The target is BlaI, a transcriptional regulator from Actinomycetes. Its site spans helices and neighbouring strands, with many arginines around a patch of threonine and aromatic side chains.

Target sequence: MGPTPMNANPIPGLGSLESEVMSALWRSREPLSVREVIESLSGRDPAYTTISTVLENLRRKGWVERERVGRLWFYRPMRDRNSLAADRMRGALDDSGDAREALLLFVDRMDPNDLDVLRELLADVPRDEDT

Starting minibinder, the first running best: SLEIEFSEKEKRDLQNLLTGFEEFLQFQKRQGVDVTEAEKAVEEIKKYIEEGDYEEAIHRLAEAANKYMPEDDVRFVFHNPGKSFLEYKRNQ

Predicted starting complex, target first:
């Protein structure tokens, strides 16, 4: 498997460390404690207090929610990563001057694998094919 | 274990950050800002420290800093423990 870097580009509206923390939370199926977030940040060794502050900043910005379980605070994303991506795609189309042209350019620039996925999804949208 | 233990470095980091937050509040006070609620938060944080609940103390400090401080000031205080906040603001 050709490695794709697991470091995503910074998420719009977030700094580099905030983006890494969000990516860690999105990779997890369970809420994470501060220590668990630190463990998931490969190639970094941030201080506990730094990550606690980043998580509280993300909570204040509406990116994560928190809960206390026993003596520990746990964090999870407020929104699914793909749901956020879909909303951003919709917003970009709404903000365009011509949504049809924006879509044509988007399709024209698609990676062939993604285009194949799109073709499959669109084939499932039409009417009854099983009659 | 489920119970979290805090190292001496982490406890020192907490104390340095609390000092930085208190310096921020003194700066705000000199600018005429009412800091009464933020000072109450500081007193609550100190009580958690006295009780040995460092998880809650750090959580409450992070919460207070993000509520009362501009993001750049939070970044300075939390990434430069032990450095003077007042000198930082003078040099902006």
């Amino acid at each position: 498997m050709g490695p794709t870097p697991m470091n995503a580009n910074p998420i719009p509206g977030l700094g580099s460390l905030e983006s890494e923390v969000m990516s860690a939370l999105w990779r997890s199926r369970e809420p994470l404690s501060v220590r668990e977030v630190i463990e998931s940040l490969s190639g970094r060794d941030p201080a506990y207090t730094t990550i606690s502050t980043v998580l509280e900043n993300l909570r204040r910005k509406g990116w994560v929610e928190r809960e206390r379980v026993g003596r520990l605070w746990f964090y999870r994303p407020m929104r699914d990563r793909n749901s956020l991506a879909a909303d951003r795609m919709r917003g970009a189309l709404d903000d365009s001057g011509d949504a049809r042209e924006a879509l044509l350019l988007f399709v024209d620039r698609m990676d062939p694998n993604d285009l194949d996925v799109l073709r499959e999804l669109l084939a499932d949208v039409p009417r009854d094919e099983d009659t | 274990s489920l119970e979290i233990e805090f190292s001496e470095k982490e406890k020192r980091d907490l104390q340095n950050l609390l000092t930085g937050f208190e310096e921020f509040l003194q700066f705000q006070k000199r600018q005429g800002v009412d800091v009464t609620e933020a000072e109450k938060a500081v007193e609550e944080i100190k009580k958690y420290i006295e009780e040995g609940d460092y998880e809650e103390a750090i959580h409450r400090l992070a919460e207070a800093a993000n509520k009362y401080m501009p993001e750049d000031d939070v970044r300075f205080v939390f990434h430069n423990p032990g450095k003077s906040f007042l000198e930082y603001k003078r040099n902006q």

Every structure here, and every gain, loss or tie, is a computed estimate rather than a measurement. Swaps are always in the binder, and the target's residues are marked as such.

Q: What does leucine in place of Asp13 do?

A: Predicted binding is greatly reduced, and the mutant cannot be placed reliably on the target. Asp13, in the first helix, only grazes target Ala47 and Thr49, which hardly explains so large a loss.

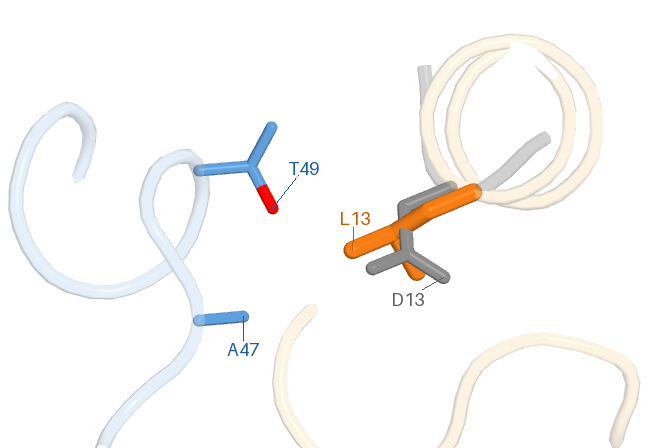
Leucine in place of Asp13 near target Ala47 and Thr49, with the old side chain gray, the new orange and target residues blue. Here and below, any dashes link polar atoms that lie close in one sampled model; the discussion ignores those that don't recur across predictions.

Q: What about lysine in place of Glu63, in the third helix?

A: The modelled interface deteriorates. Glu63 forms a salt bridge with target Arg66, despite lying near target Glu56. Lysine puts a positive charge beside that arginine, probably turning attraction into repulsion.

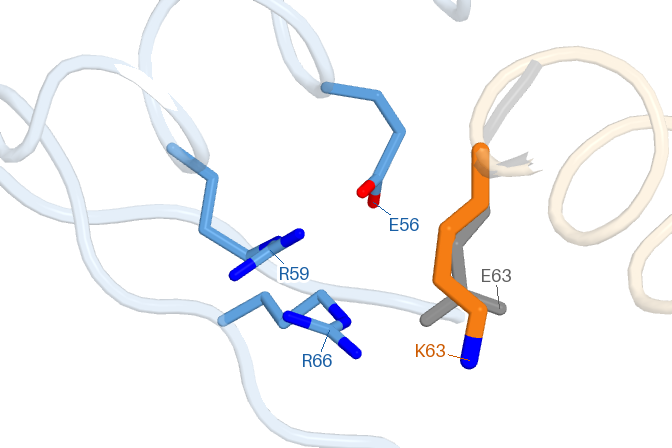
Lysine in place of Glu63, with target Glu56, Arg59 and Arg66.

Q: How do arginines in place of both His59 and Asn66 fare?

A: The mutant is far inferior by the score, with no dependable pose. His59 had hydrogen-bonded to target Arg66 and Tyr75 and rested against target Trp73; Asn66 had met target Thr53, Asn57 and Arg60. Both new charges would face target arginines, though either swap could be responsible.

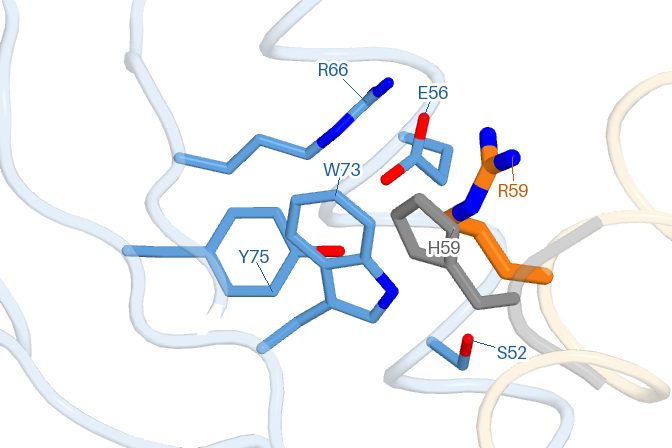
Arginine in place of His59, with target Arg66, Trp73 and Tyr75.

Q: And tyrosine in place of Phe6, with tryptophan in place of Ile58?

A: The pair is predicted to destabilize the complex severely, leaving its arrangement uncertain. Both original residues lie against target Tyr48, and Ile58 also meets target Thr49. Larger side chains may not fit there.

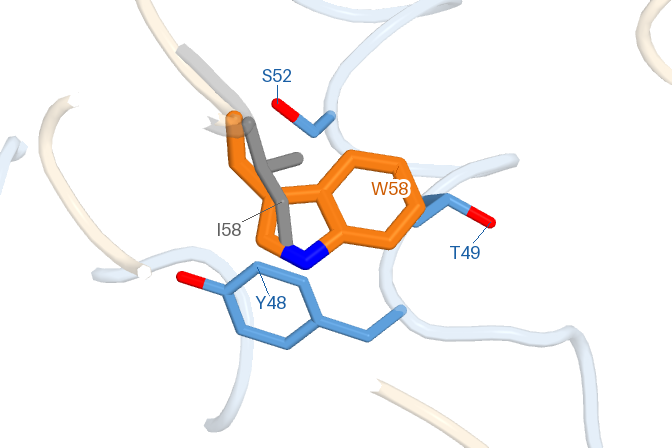
Tryptophan in place of Ile58, laid onto the earlier pose, with target Tyr48, Thr49 and Ser52.

Q: What follows from glutamine in place of Glu56?

A: Predicted binding is essentially unchanged. The salt bridge to target Arg68 becomes a simple contact, but glutamine keeps the hydrogen bond to target Trp73 and adds one to the backbone of target Arg71, perhaps compensating. The running best keeps Glu56.

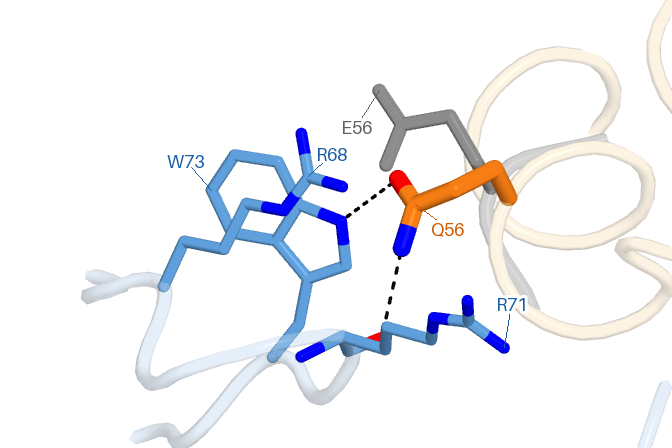
Glutamine in place of Glu56, with target Arg68, Arg71 and Trp73.

Q: What does threonine in place of His79, in the fourth helix, do?

A: The score is about level, and the swap is not kept. Contact with target Thr50 disappears, while binder Ile4 gains one with target Arg71. The histidine appears dispensable.

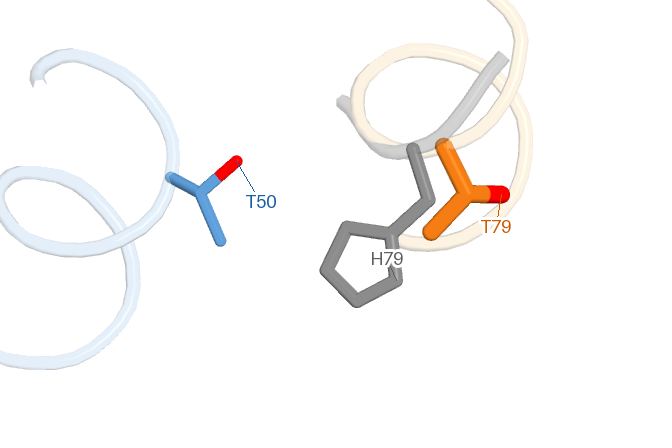
Threonine in place of His79, with target Thr50.

Q: How does tyrosine in place of Asn66 compare?

A: The modelled interface holds steady, so Asn66 stays. Hydrogen bonds with target Thr53 and Arg60 give way to a ring lying across those residues and target Glu56 and Asn57. Packing can apparently stand in for polar bonds here.

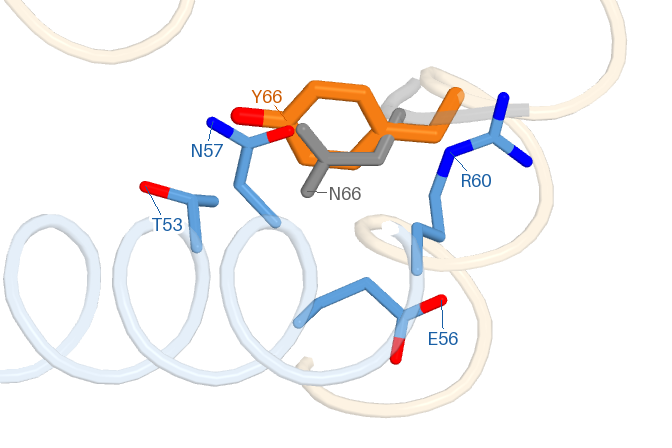
Tyrosine in place of Asn66, with target Thr53, Glu56, Asn57 and Arg60.

Q: What about aspartate in place of Glu10, plus glycine in place of Asn66?

A: Predicted binding is reduced. The shorter acid keeps the salt bridge to target Arg35 but no longer reaches target Tyr48. Glycine retains only the backbone hydrogen bond to target Arg60. Either loss of contact could matter.

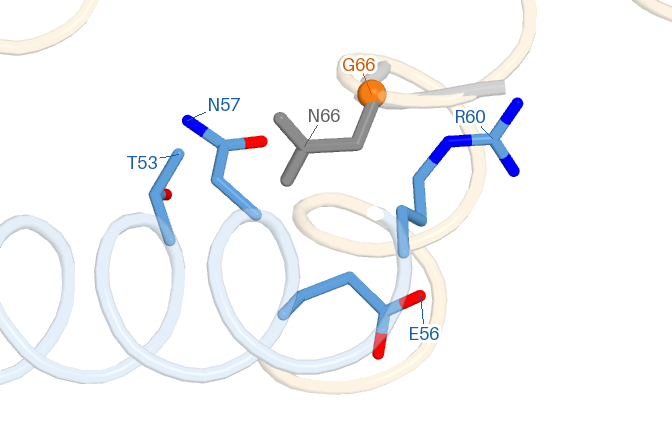
Glycine in place of Asn66, with target Thr53, Asn57 and Arg60.

Q: And alanine in place of His59, with lysine in place of Glu71?

A: This mutant is inferior by the score. Alanine gives up the hydrogen bonds to target Arg66 and Tyr75 and only brushes target Trp73. In the fourth helix, lysine loses a hydrogen bond to target Asn57 and sets a like charge beside target Lys61, formerly a salt-bridge partner. Both swaps plausibly contribute.

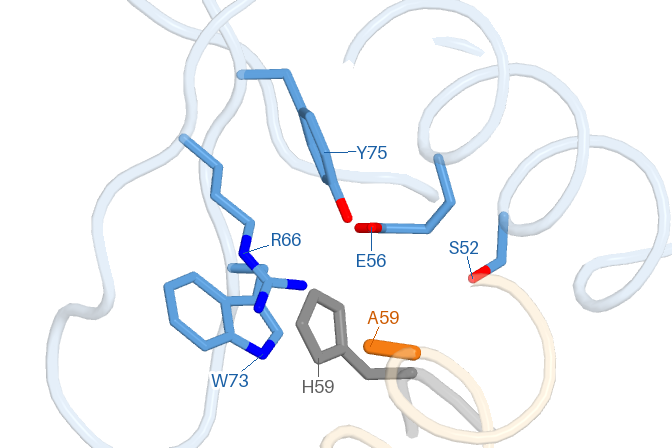
Alanine in place of His59, with target Arg66, Trp73 and Tyr75.

Q: What comes of tryptophan in place of Asp53, with glutamine in place of Asn66?

A: The modelled interface deteriorates sharply. The loop's salt bridge to target Arg68 gives way to packing against target Arg68 and Arg71. Glutamine bonds to target Asn57 but loses the hydrogen bonds with target Thr53 and Arg60. Binder Glu71 also parts from target Lys61, suggesting a wider shift that cannot be assigned to one swap.

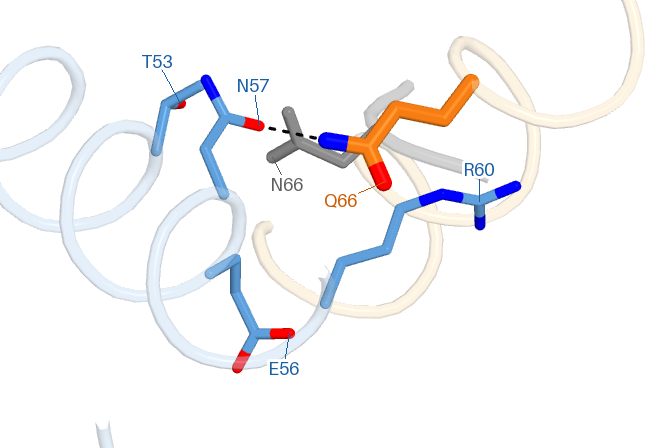
Glutamine in place of Asn66, with target Thr53, Asn57 and Arg60.

Q: What does lysine in place of Glu71 do alone?

A: Predicted binding is greatly reduced. Links to target Asn57 and Lys61 vanish, as does binder Asn66's backbone bond to target Arg60. A positive charge seems unwelcome here, although the contacts do not explain why the loss was milder alongside Ala59.

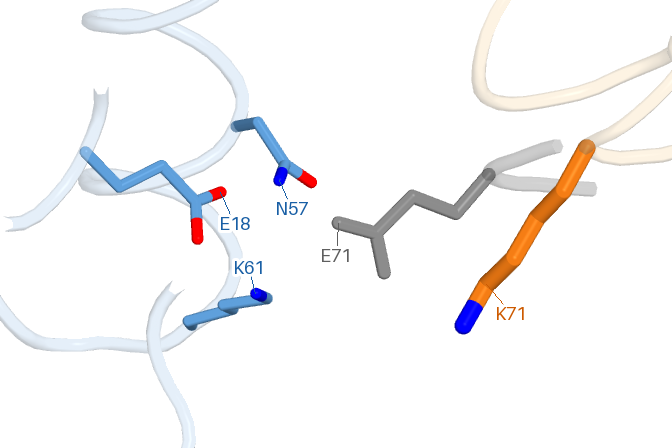
Lysine in place of Glu71, with target Glu18, Asn57 and Lys61.

Q: How does glutamate in place of Asn66 fare?

A: It is predicted to destabilize the complex substantially. Glutamate forms a salt bridge with target Arg60 and a hydrogen bond to target Asn57, but loses the bond to target Thr53 and presses against target Glu56. Confining a charge beside another acid may cost more than the bridge returns.

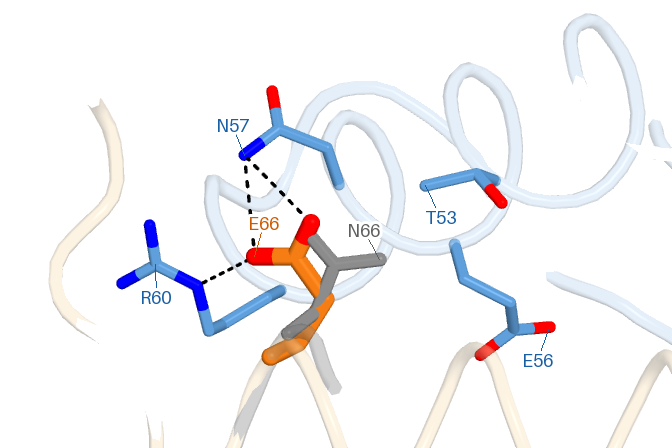
Glutamate in place of Asn66, with target Thr53, Glu56, Asn57 and Arg60.

Q: What about valine in place of Asn66, with serine in place of Lys67?

A: Predicted binding is improved, and this mutant becomes the running best. Valine nestles against target Glu56, Asn57 and Arg60 and keeps the backbone bond to the last, while binder Ala62 gains contact with target Ser52. Serine removes a positive charge that skimmed target Arg60. Closer packing or less repulsion could explain the gain; neither swap is tested alone.

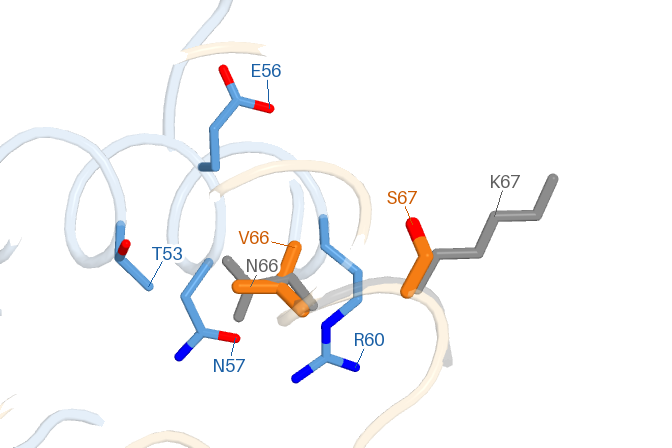
Valine in place of Asn66 and serine in place of Lys67, with target Glu56, Asn57 and Arg60.

Q: What does leucine in place of Phe78 do to that design?

A: The modelled interface improves, and leucine joins Val66 and Ser67 in the running best. The phenyl ring lay against target Thr53, whereas leucine also reaches target Thr49 and Thr50. Binder Glu71 gains a salt bridge with target Arg60, though Val66 loses its packing there. A smaller, branched side chain probably fits the threonines more closely.

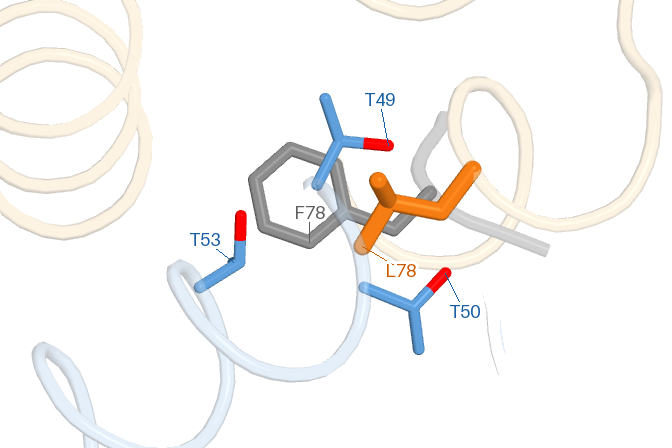
Leucine in place of Phe78, with target Thr49, Thr50 and Thr53.

Q: And phenylalanine in place of Glu3, with glycine in place of Glu10?

A: The mutant is far inferior by the score, and its placement is unreliable. Glu3 had no lasting target contact, but Glu10 bridged to target Arg35 and leaned on target Tyr48. Glycine can do neither and may loosen the first helix, making it the likelier, though unproven, cause.

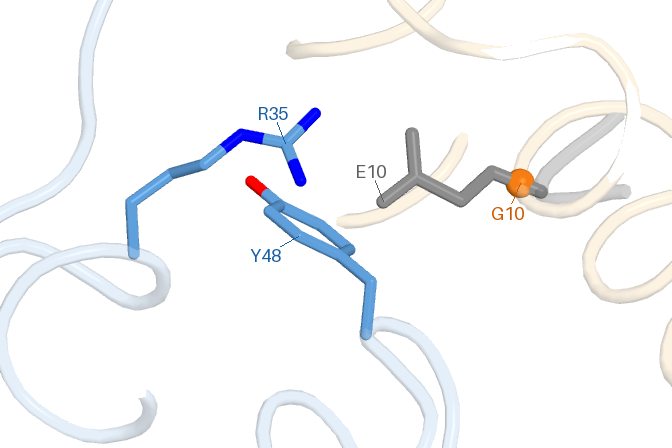
Glycine in place of Glu10, laid onto the earlier pose, with target Arg35 and Tyr48.

Q: How do asparagine in place of Ile58 and tyrosine in place of Glu71 fare?

A: Predicted binding is about unchanged, and neither swap is kept. Asparagine stays against target Tyr48 and hydrogen-bonds to target Thr49 and Ser52. Tyrosine rests on target Asn57, giving up salt bridges to target Arg60 and Lys61 but ending a like-charge pairing with target Glu18. Gains and losses may cancel.

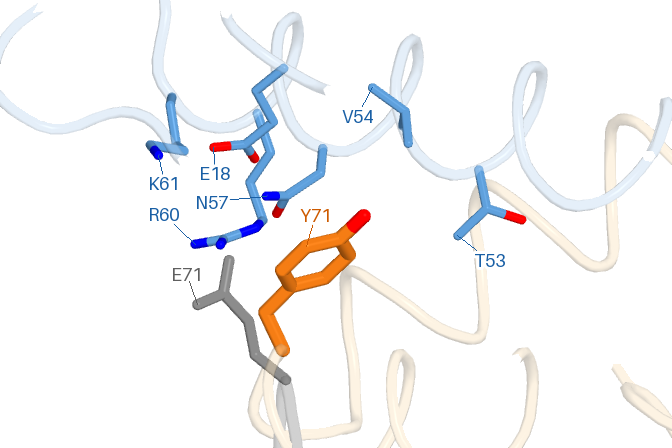
Tyrosine in place of Glu71, with target Glu18, Asn57, Arg60 and Lys61.

Q: What about tyrosine in place of Phe6, with isoleucine in place of Lys9?

A: Predicted binding is greatly reduced, and no trustworthy pose emerges. Phe6 had lain against target Tyr48, while Lys9 only grazed target Ala47. Both mutants carrying Tyr6 fare badly, hinting that its hydroxyl fits poorly, but each includes another swap.

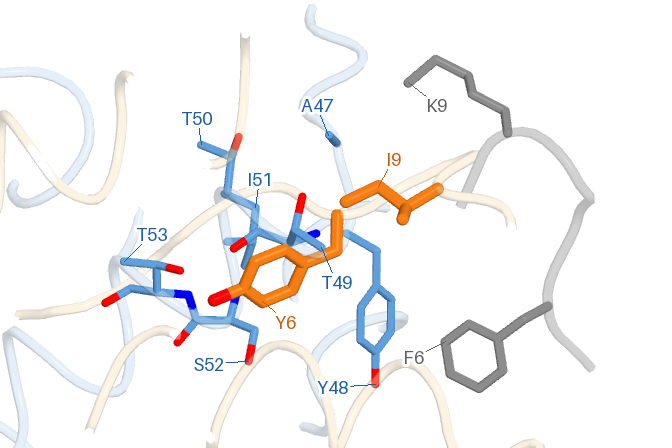
Tyrosine in place of Phe6 and isoleucine in place of Lys9, laid onto the earlier pose, with target Ala47, Tyr48 and Thr49.

The overall best carries Val66, Ser67 and Leu78. It is far superior to the start by the score, and its interface is predicted with confidence.

Final sequence: SLEIEFSEKEKRDLQNLLTGFEEFLQFQKRQGVDVTEAEKAVEEIKKYIEEGDYEEAIHRLAEAAVSYMPEDDVRFVLHNPGKSFLEYKRNQ

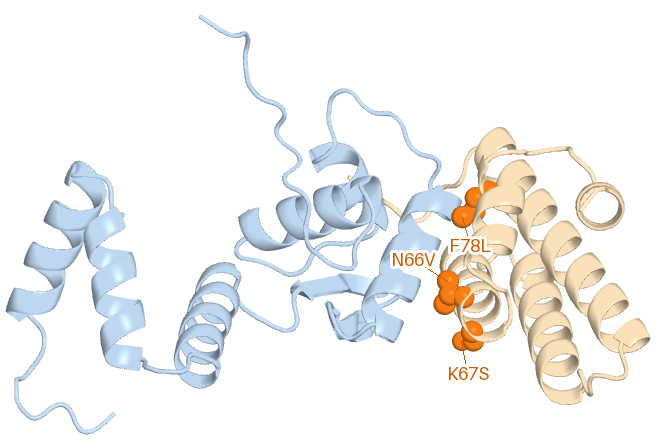
The final complex, target pale blue and binder pale orange, with side chains that differ from the start as orange spheres.

For this target, the predictions favor compact, uncharged side chains against the helical face: leucine at binder position 78 on the threonines, alanine at 62, and valine at 66 paired with serine at 67. Around target Tyr48, they favor keeping binder Phe6, Glu10 and Ile58, although asparagine at 58 is tolerated alongside Tyr71. Binder Glu55 and His59 supply hydrogen bonds to target tyrosines, and Asp13 is best retained.

Acids suit the basic rim, with binder Glu10 facing target Arg35, Glu63 facing target Arg59 and Arg66, and Glu71 facing target Arg60 and Lys61. Binder positions 56 and 79 are more forgiving. The predictions argue against lysine at 63 or 71, glutamate at 66 and leucine at 13 and, less certainly, against enlarging the side chains beside target Tyr48.